The target, a bacterial UBP-type domain-containing protein: MVTICTHLGEAHILTTDKDYCEACRKSGSRWVHLRLCLTCGHVGCCDSSPNRHASRHFRETGHPLARSIEPGERWIWCYADGGMAGEVPA

The starting design, a 76-residue minibinder: SKKKIKKFLRRLKKALKKEKLSSEEIKFYLRFKNAMENEGFSLYKAAMEAAKFLKSADSAGRLYIIIKREYKKVFN

The site centres on target strands bearing W75, W77 and M84, a hydrophobic patch flanked by polar residues including R35, D47, S48 and E87. The binder meets it with helices 3 and 4. Every structure and outcome here is computed rather than measured.

The first candidate is D58P/G61S, in helix 4. Binder D58 forms a salt bridge with target R35 and hydrogen-bonds to the D47–S48 loop, while G61 grazes target W75. The pair is likely a major setback. No reliable binding mode emerges, perhaps because proline cannot replace the carboxylate, though serine may also crowd the interface.

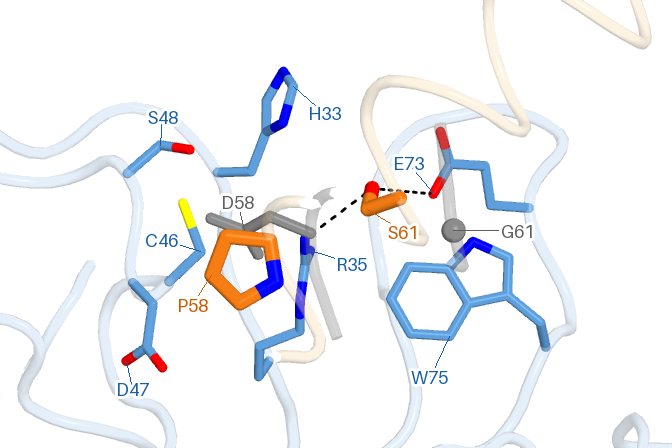
D58P/G61S near target R35, D47, S48 and W75, with old side chains gray, new ones orange and target residues blue. Dashes in these pictures mark polar contacts in a single prediction; the description keeps to bonds found in a majority of the models.

A57P/A60F changes helix 4 alanines that rest on target W75 and W77, and on W77 and M84, respectively. As long as both swaps are included, the binder is predicted to far outbind the start, and this becomes the running best. P57 keeps the alanine's partners, F60 adds target W75, and binder Y44 and M48 now reach target M84. Fuller coverage of the hydrophobic patch probably helps, though neither swap is tested alone.

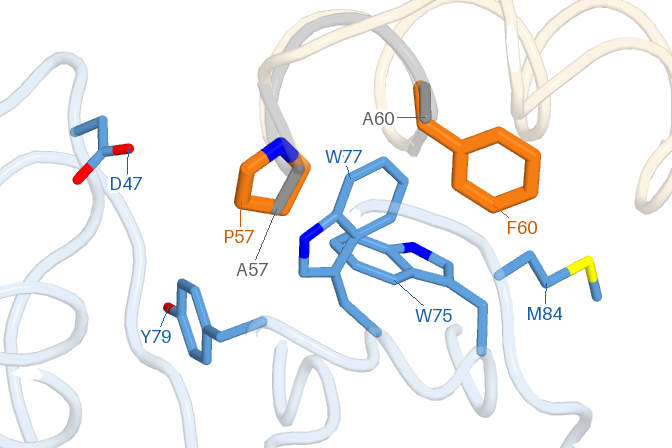
A57P/A60F beside target W75, W77 and M84.

L9F/F53Y/K68Y alters two positions outside the interface and K68, which pairs with target E87. In this variant, predicted recognition of the target is much poorer. Y68 loses the salt bridge and only brushes target R74, a plausible cost, although the other swaps could disturb the binder's fold.

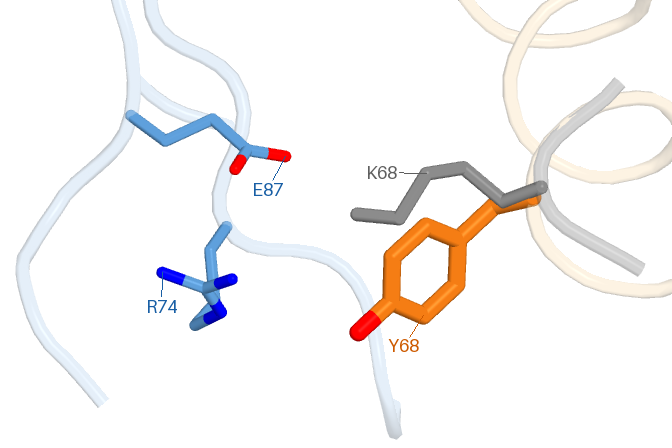
K68Y with target R74 and E87.

D58E/F60I changes both the aspartate at target R35 and the ring lying on target W75, W77 and M84. It is likely a severe setback. The complex cannot be modelled with confidence; a branched isoleucine may be a poor substitute for a flat ring against tryptophans.

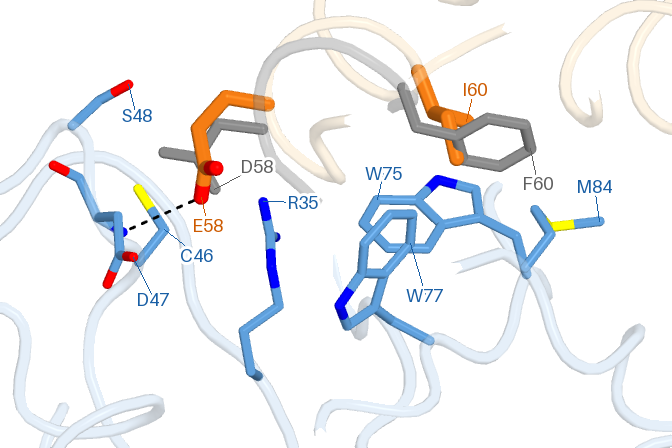
D58E/F60I near target R35, D47, W75, W77 and M84.

In E49F/P57Y/Y64R, the outgoing glutamate touches target V2, the proline W75 and W77, and the tyrosine W75, M84 and E87. With these swaps included, the binder is expected to fall far short of the running best. Its placement is uncertain, so disrupted packing around the tryptophans is only a guess.

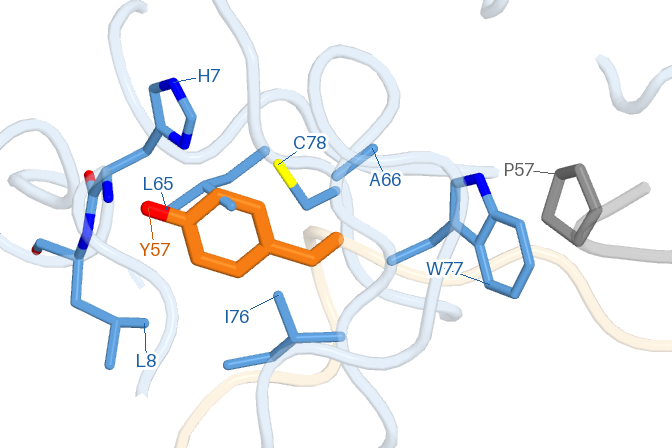
P57Y, with the variant laid onto the earlier design's pose, and target I76, W77 and C78.

K45Q/S59G/F60A involves K45 on target V2, S59 with no lasting partner, and F60 on the hydrophobic patch. Here computed recognition is much poorer. Q45 still meets V2, but A60 misses target W75, and binder Y64 loses its hydrogen bond to target E87. I suspect the missing ring, though glycine could also loosen helix 4.

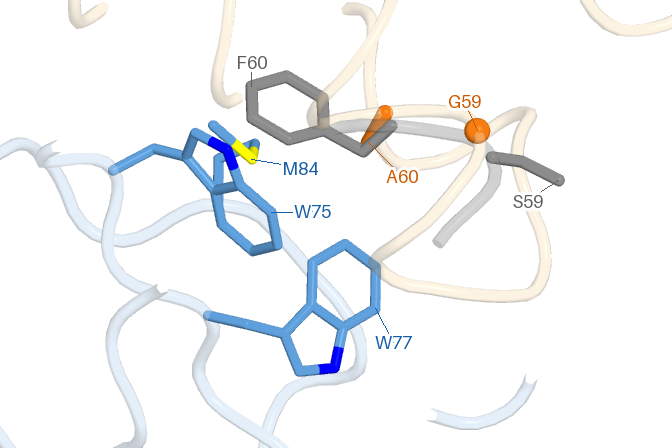
F60A and S59G with target W75, W77 and M84.

A51L/P57I/G61A enlarges three small residues: A51 skims target W77, G82 and M84, P57 sits on the tryptophans, and G61 grazes W75. It is likely a large step backward. No dependable arrangement is found, possibly because the added bulk holds the helices away from the strands.

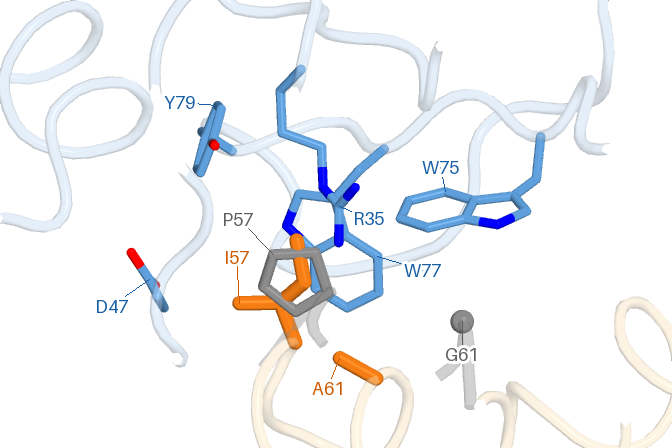
P57I and G61A near target W75, W77 and Y79.

K4L/F60A/K68I replaces K4, away from the interface, the ring on the hydrophobic patch, and the lysine paired with target E87. As long as it carries these, the binder is predicted to trail the running best badly. A60 again misses target W75 and I68 finds no stable partner, so lost packing and lost charge pairing may both contribute.

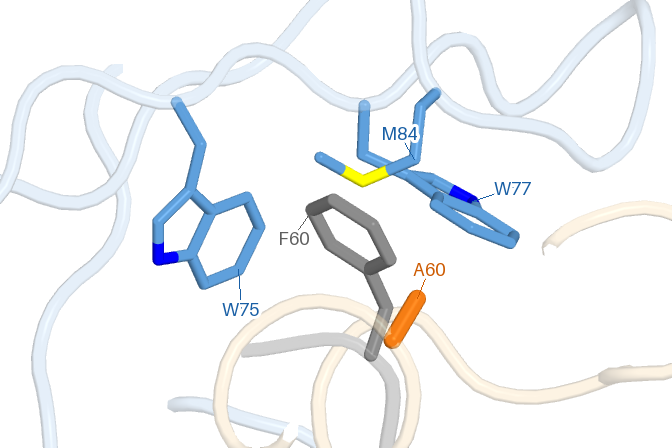
F60A beside target W75, W77 and M84.

Y44I replaces a helix 3 tyrosine lying against target M84 and G86. In this variant, predicted recognition is better, and the swap is carried forward. I44 leans on target E87, while binder M48 gains target A85. The smaller side chain may let helix 3 settle more comfortably along the strand.

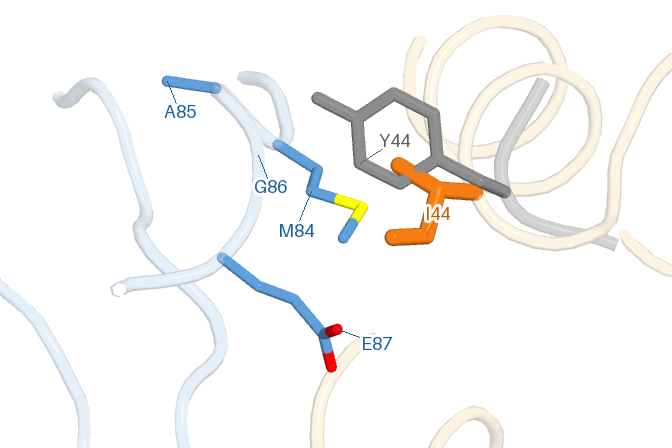
Y44I along target M84, A85, G86 and E87.

M48W/E49I/F60I changes M48, which touches target V2, M84 and A85, E49 at the fringe of target M1 and V2, and F60 on the patch. The combination is likely a major setback. Without a trustworthy model of the complex, I can only suggest crowding by tryptophan or loss of the phenyl ring.

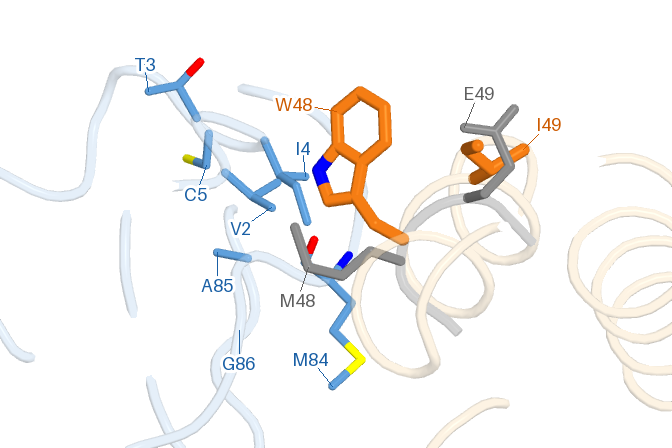
M48W and E49I near target V2, M84 and A85.

D58E alone lengthens the acid that engages target R35 and the C46–S48 loop. With it included, the binder is expected to track the running best closely, and D58 stays. Glutamate keeps the salt bridge and the bond to the target's D47 backbone, but loses those to S48 and lies near D47's charge. This tolerance points to F60I as the main liability in D58E/F60I.

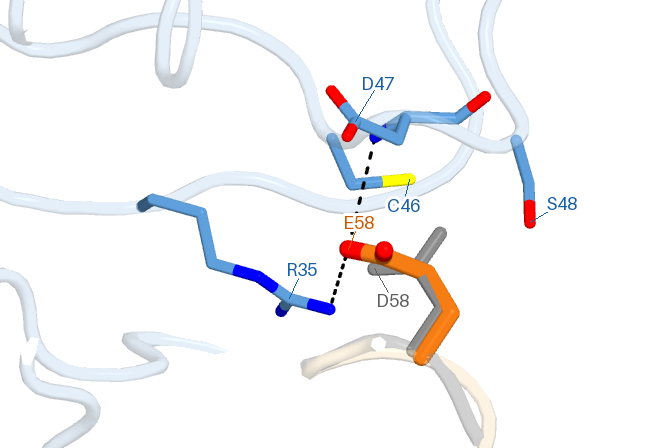
D58E with target R35, C46, D47 and S48.

L54S changes a loop leucine in glancing contact with target W77 and G82. In this variant, modelled recognition is essentially unchanged, and L54 is retained. S54 meets W77 and binder P57 gains target Y79, while binder M48 loses target A85; these shifts may cancel.

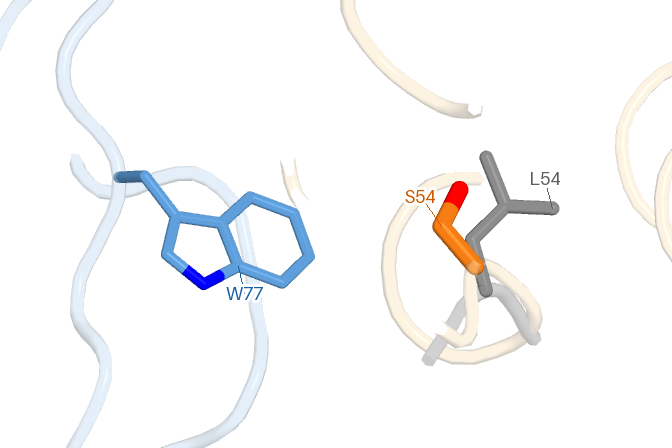
L54S beside target W77.

P57K puts lysine where proline rests on target W75 and W77. It is likely a large setback. Yet lysine keeps those partners, pairs with target D47 and hydrogen-bonds to target S55 and Y79, so the contacts alone do not explain it. Confining a long, positive side chain against target R35 may cost more than they return.

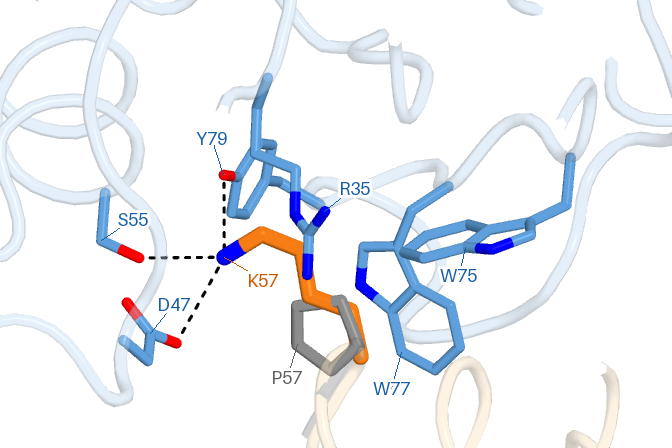
P57K among target R35, D47, S55, W75, W77 and Y79.

K45I/E49D/A51S lies in helix 3, where K45 touches target V2, E49 skims M1 and V2, and A51 rests on M84. As long as all three are included, the binder is predicted to outbind the running best, which it replaces. I45 and D49 both contact V2, S51 hydrogen-bonds to the M84 backbone, and both S51 and binder K52 reach target G83. A hydroxyl satisfying exposed strand backbone is an attractive explanation, but the credit belongs to the set.

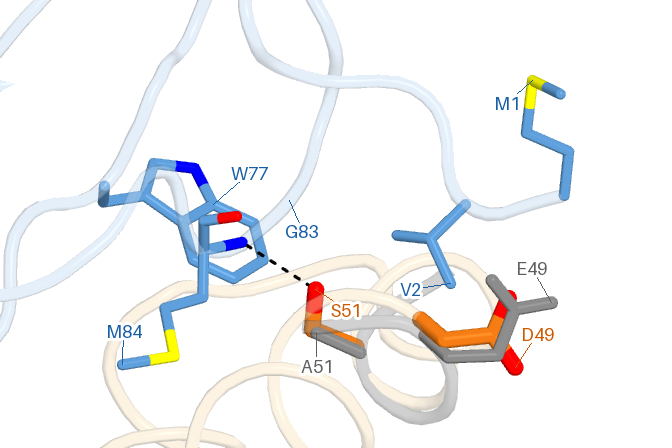
A51S and E49D near target V2, G83 and M84.

P57D replaces the proline, now against target W75, W77 and Y79. In this variant, predicted recognition is intact but no better, so proline stays. D57 keeps those partners, pairs with target R35 and hydrogen-bonds to Y79 and the D47 backbone, while binder D58 gives up its backbone bonds to that loop. The neighbouring acids seem to trade roles.

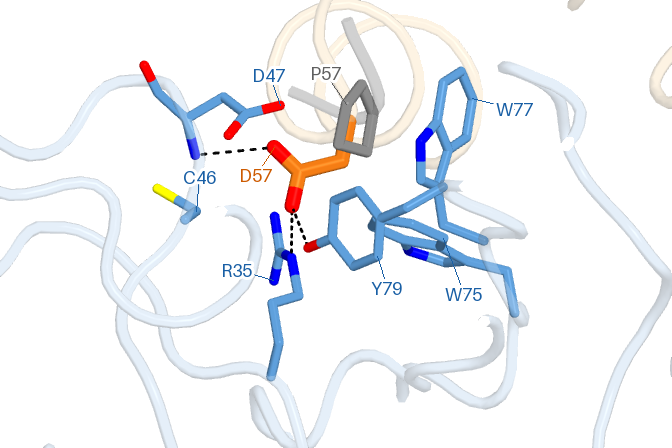
P57D among target R35, D47, W75, W77 and Y79.

K68R exchanges the lysine that pairs with target E87 near target R74. It is likely a wash, and is not carried forward. Arginine has the same salt bridge and the same like-charged neighbour, suggesting that charge matters more here than shape.

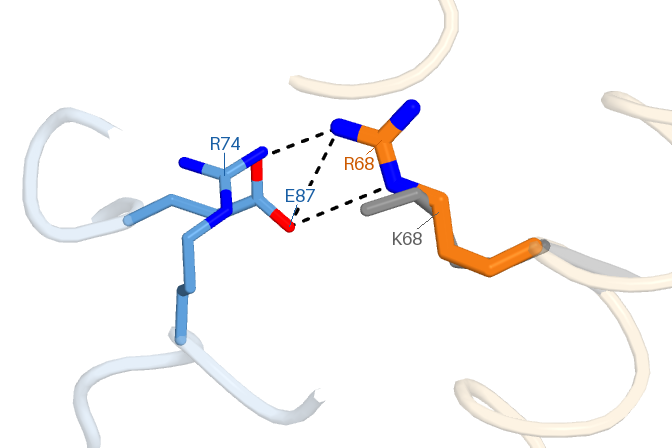
K68R with target R74 and E87.

I65L alters a helix 4 residue resting on target E73. With leucine included, the binder is expected to keep pace with the running best, which stands. The contact becomes fainter, so it probably contributes little.

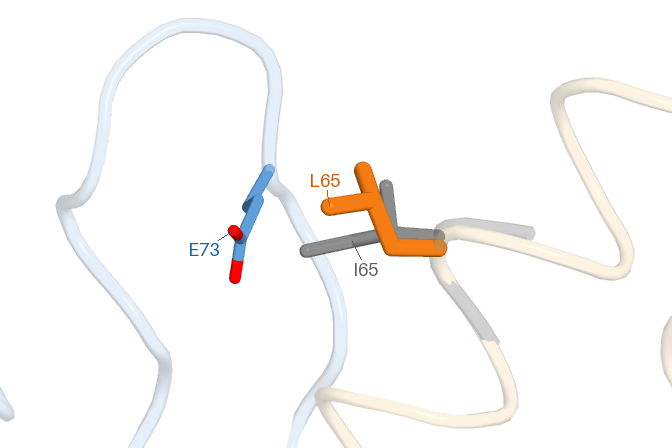
I65L beside target E73.

K52E/L54H/F60Y changes K52 on target G83, L54 at the edge of target W77 and G82, and F60 on the patch. In this variant, computed recognition is far poorer. No convincing complex is obtained. Burying a tyrosine hydroxyl, or bringing glutamate toward target D81, could be responsible.

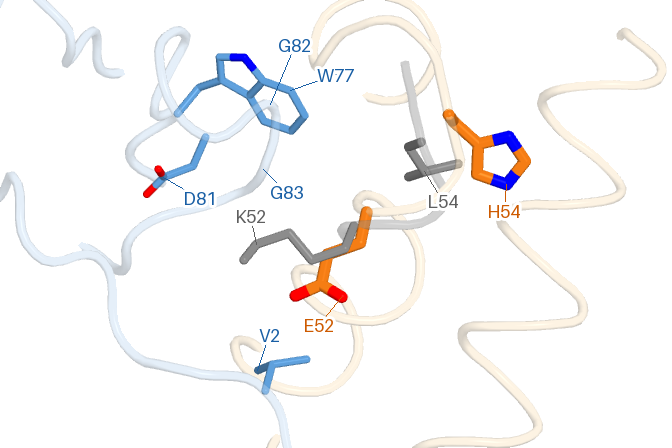
K52E and L54H near target W77, D81, G82 and G83.

The best design overall carries Y44I/K45I/E49D/A51S/A57P/A60F. It has a confidently modelled interface and is predicted to bind far better than the start.

Its sequence: SKKKIKKFLRRLKKALKKEKLSSEEIKFYLRFKNAMENEGFSLIIAAMDASKFLKSPDSFGRLYIIIKREYKKVFN

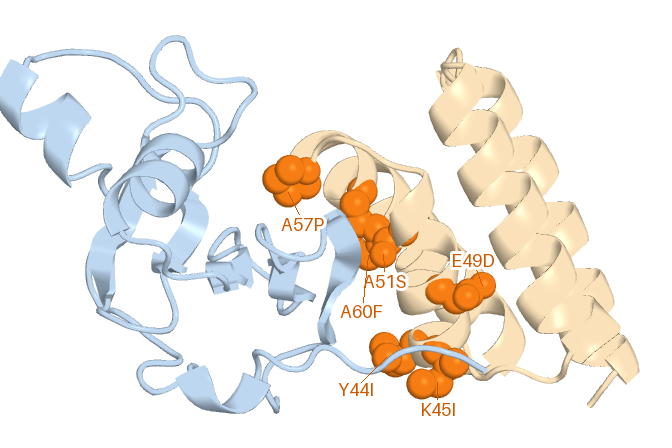
The whole final complex, with the target pale blue, the binder pale orange and side chains that differ from the start as orange spheres.

The predictions favor a binder that covers target W75, W77 and M84, using phenylalanine at 60, tyrosine at 64 and a compact residue, proline or aspartate, at 57. Around that core they favor an acid at 58 for target R35 and the D47 backbone, and lysine or arginine at 68 for target E87. On helix 3 they prefer isoleucine to tyrosine at 44, with M48 against the target strand and the I45/D49/S51 set engaging target V2 and the M84 backbone. Binder positions 54 and 65 appear more forgiving. The clearest thing to avoid is lysine at 57. Replacing F60, removing the charge at 58 or 68, and adding bulk at 48, 51, 57 or 61 also look unfavorable, though that evidence comes from combined swaps.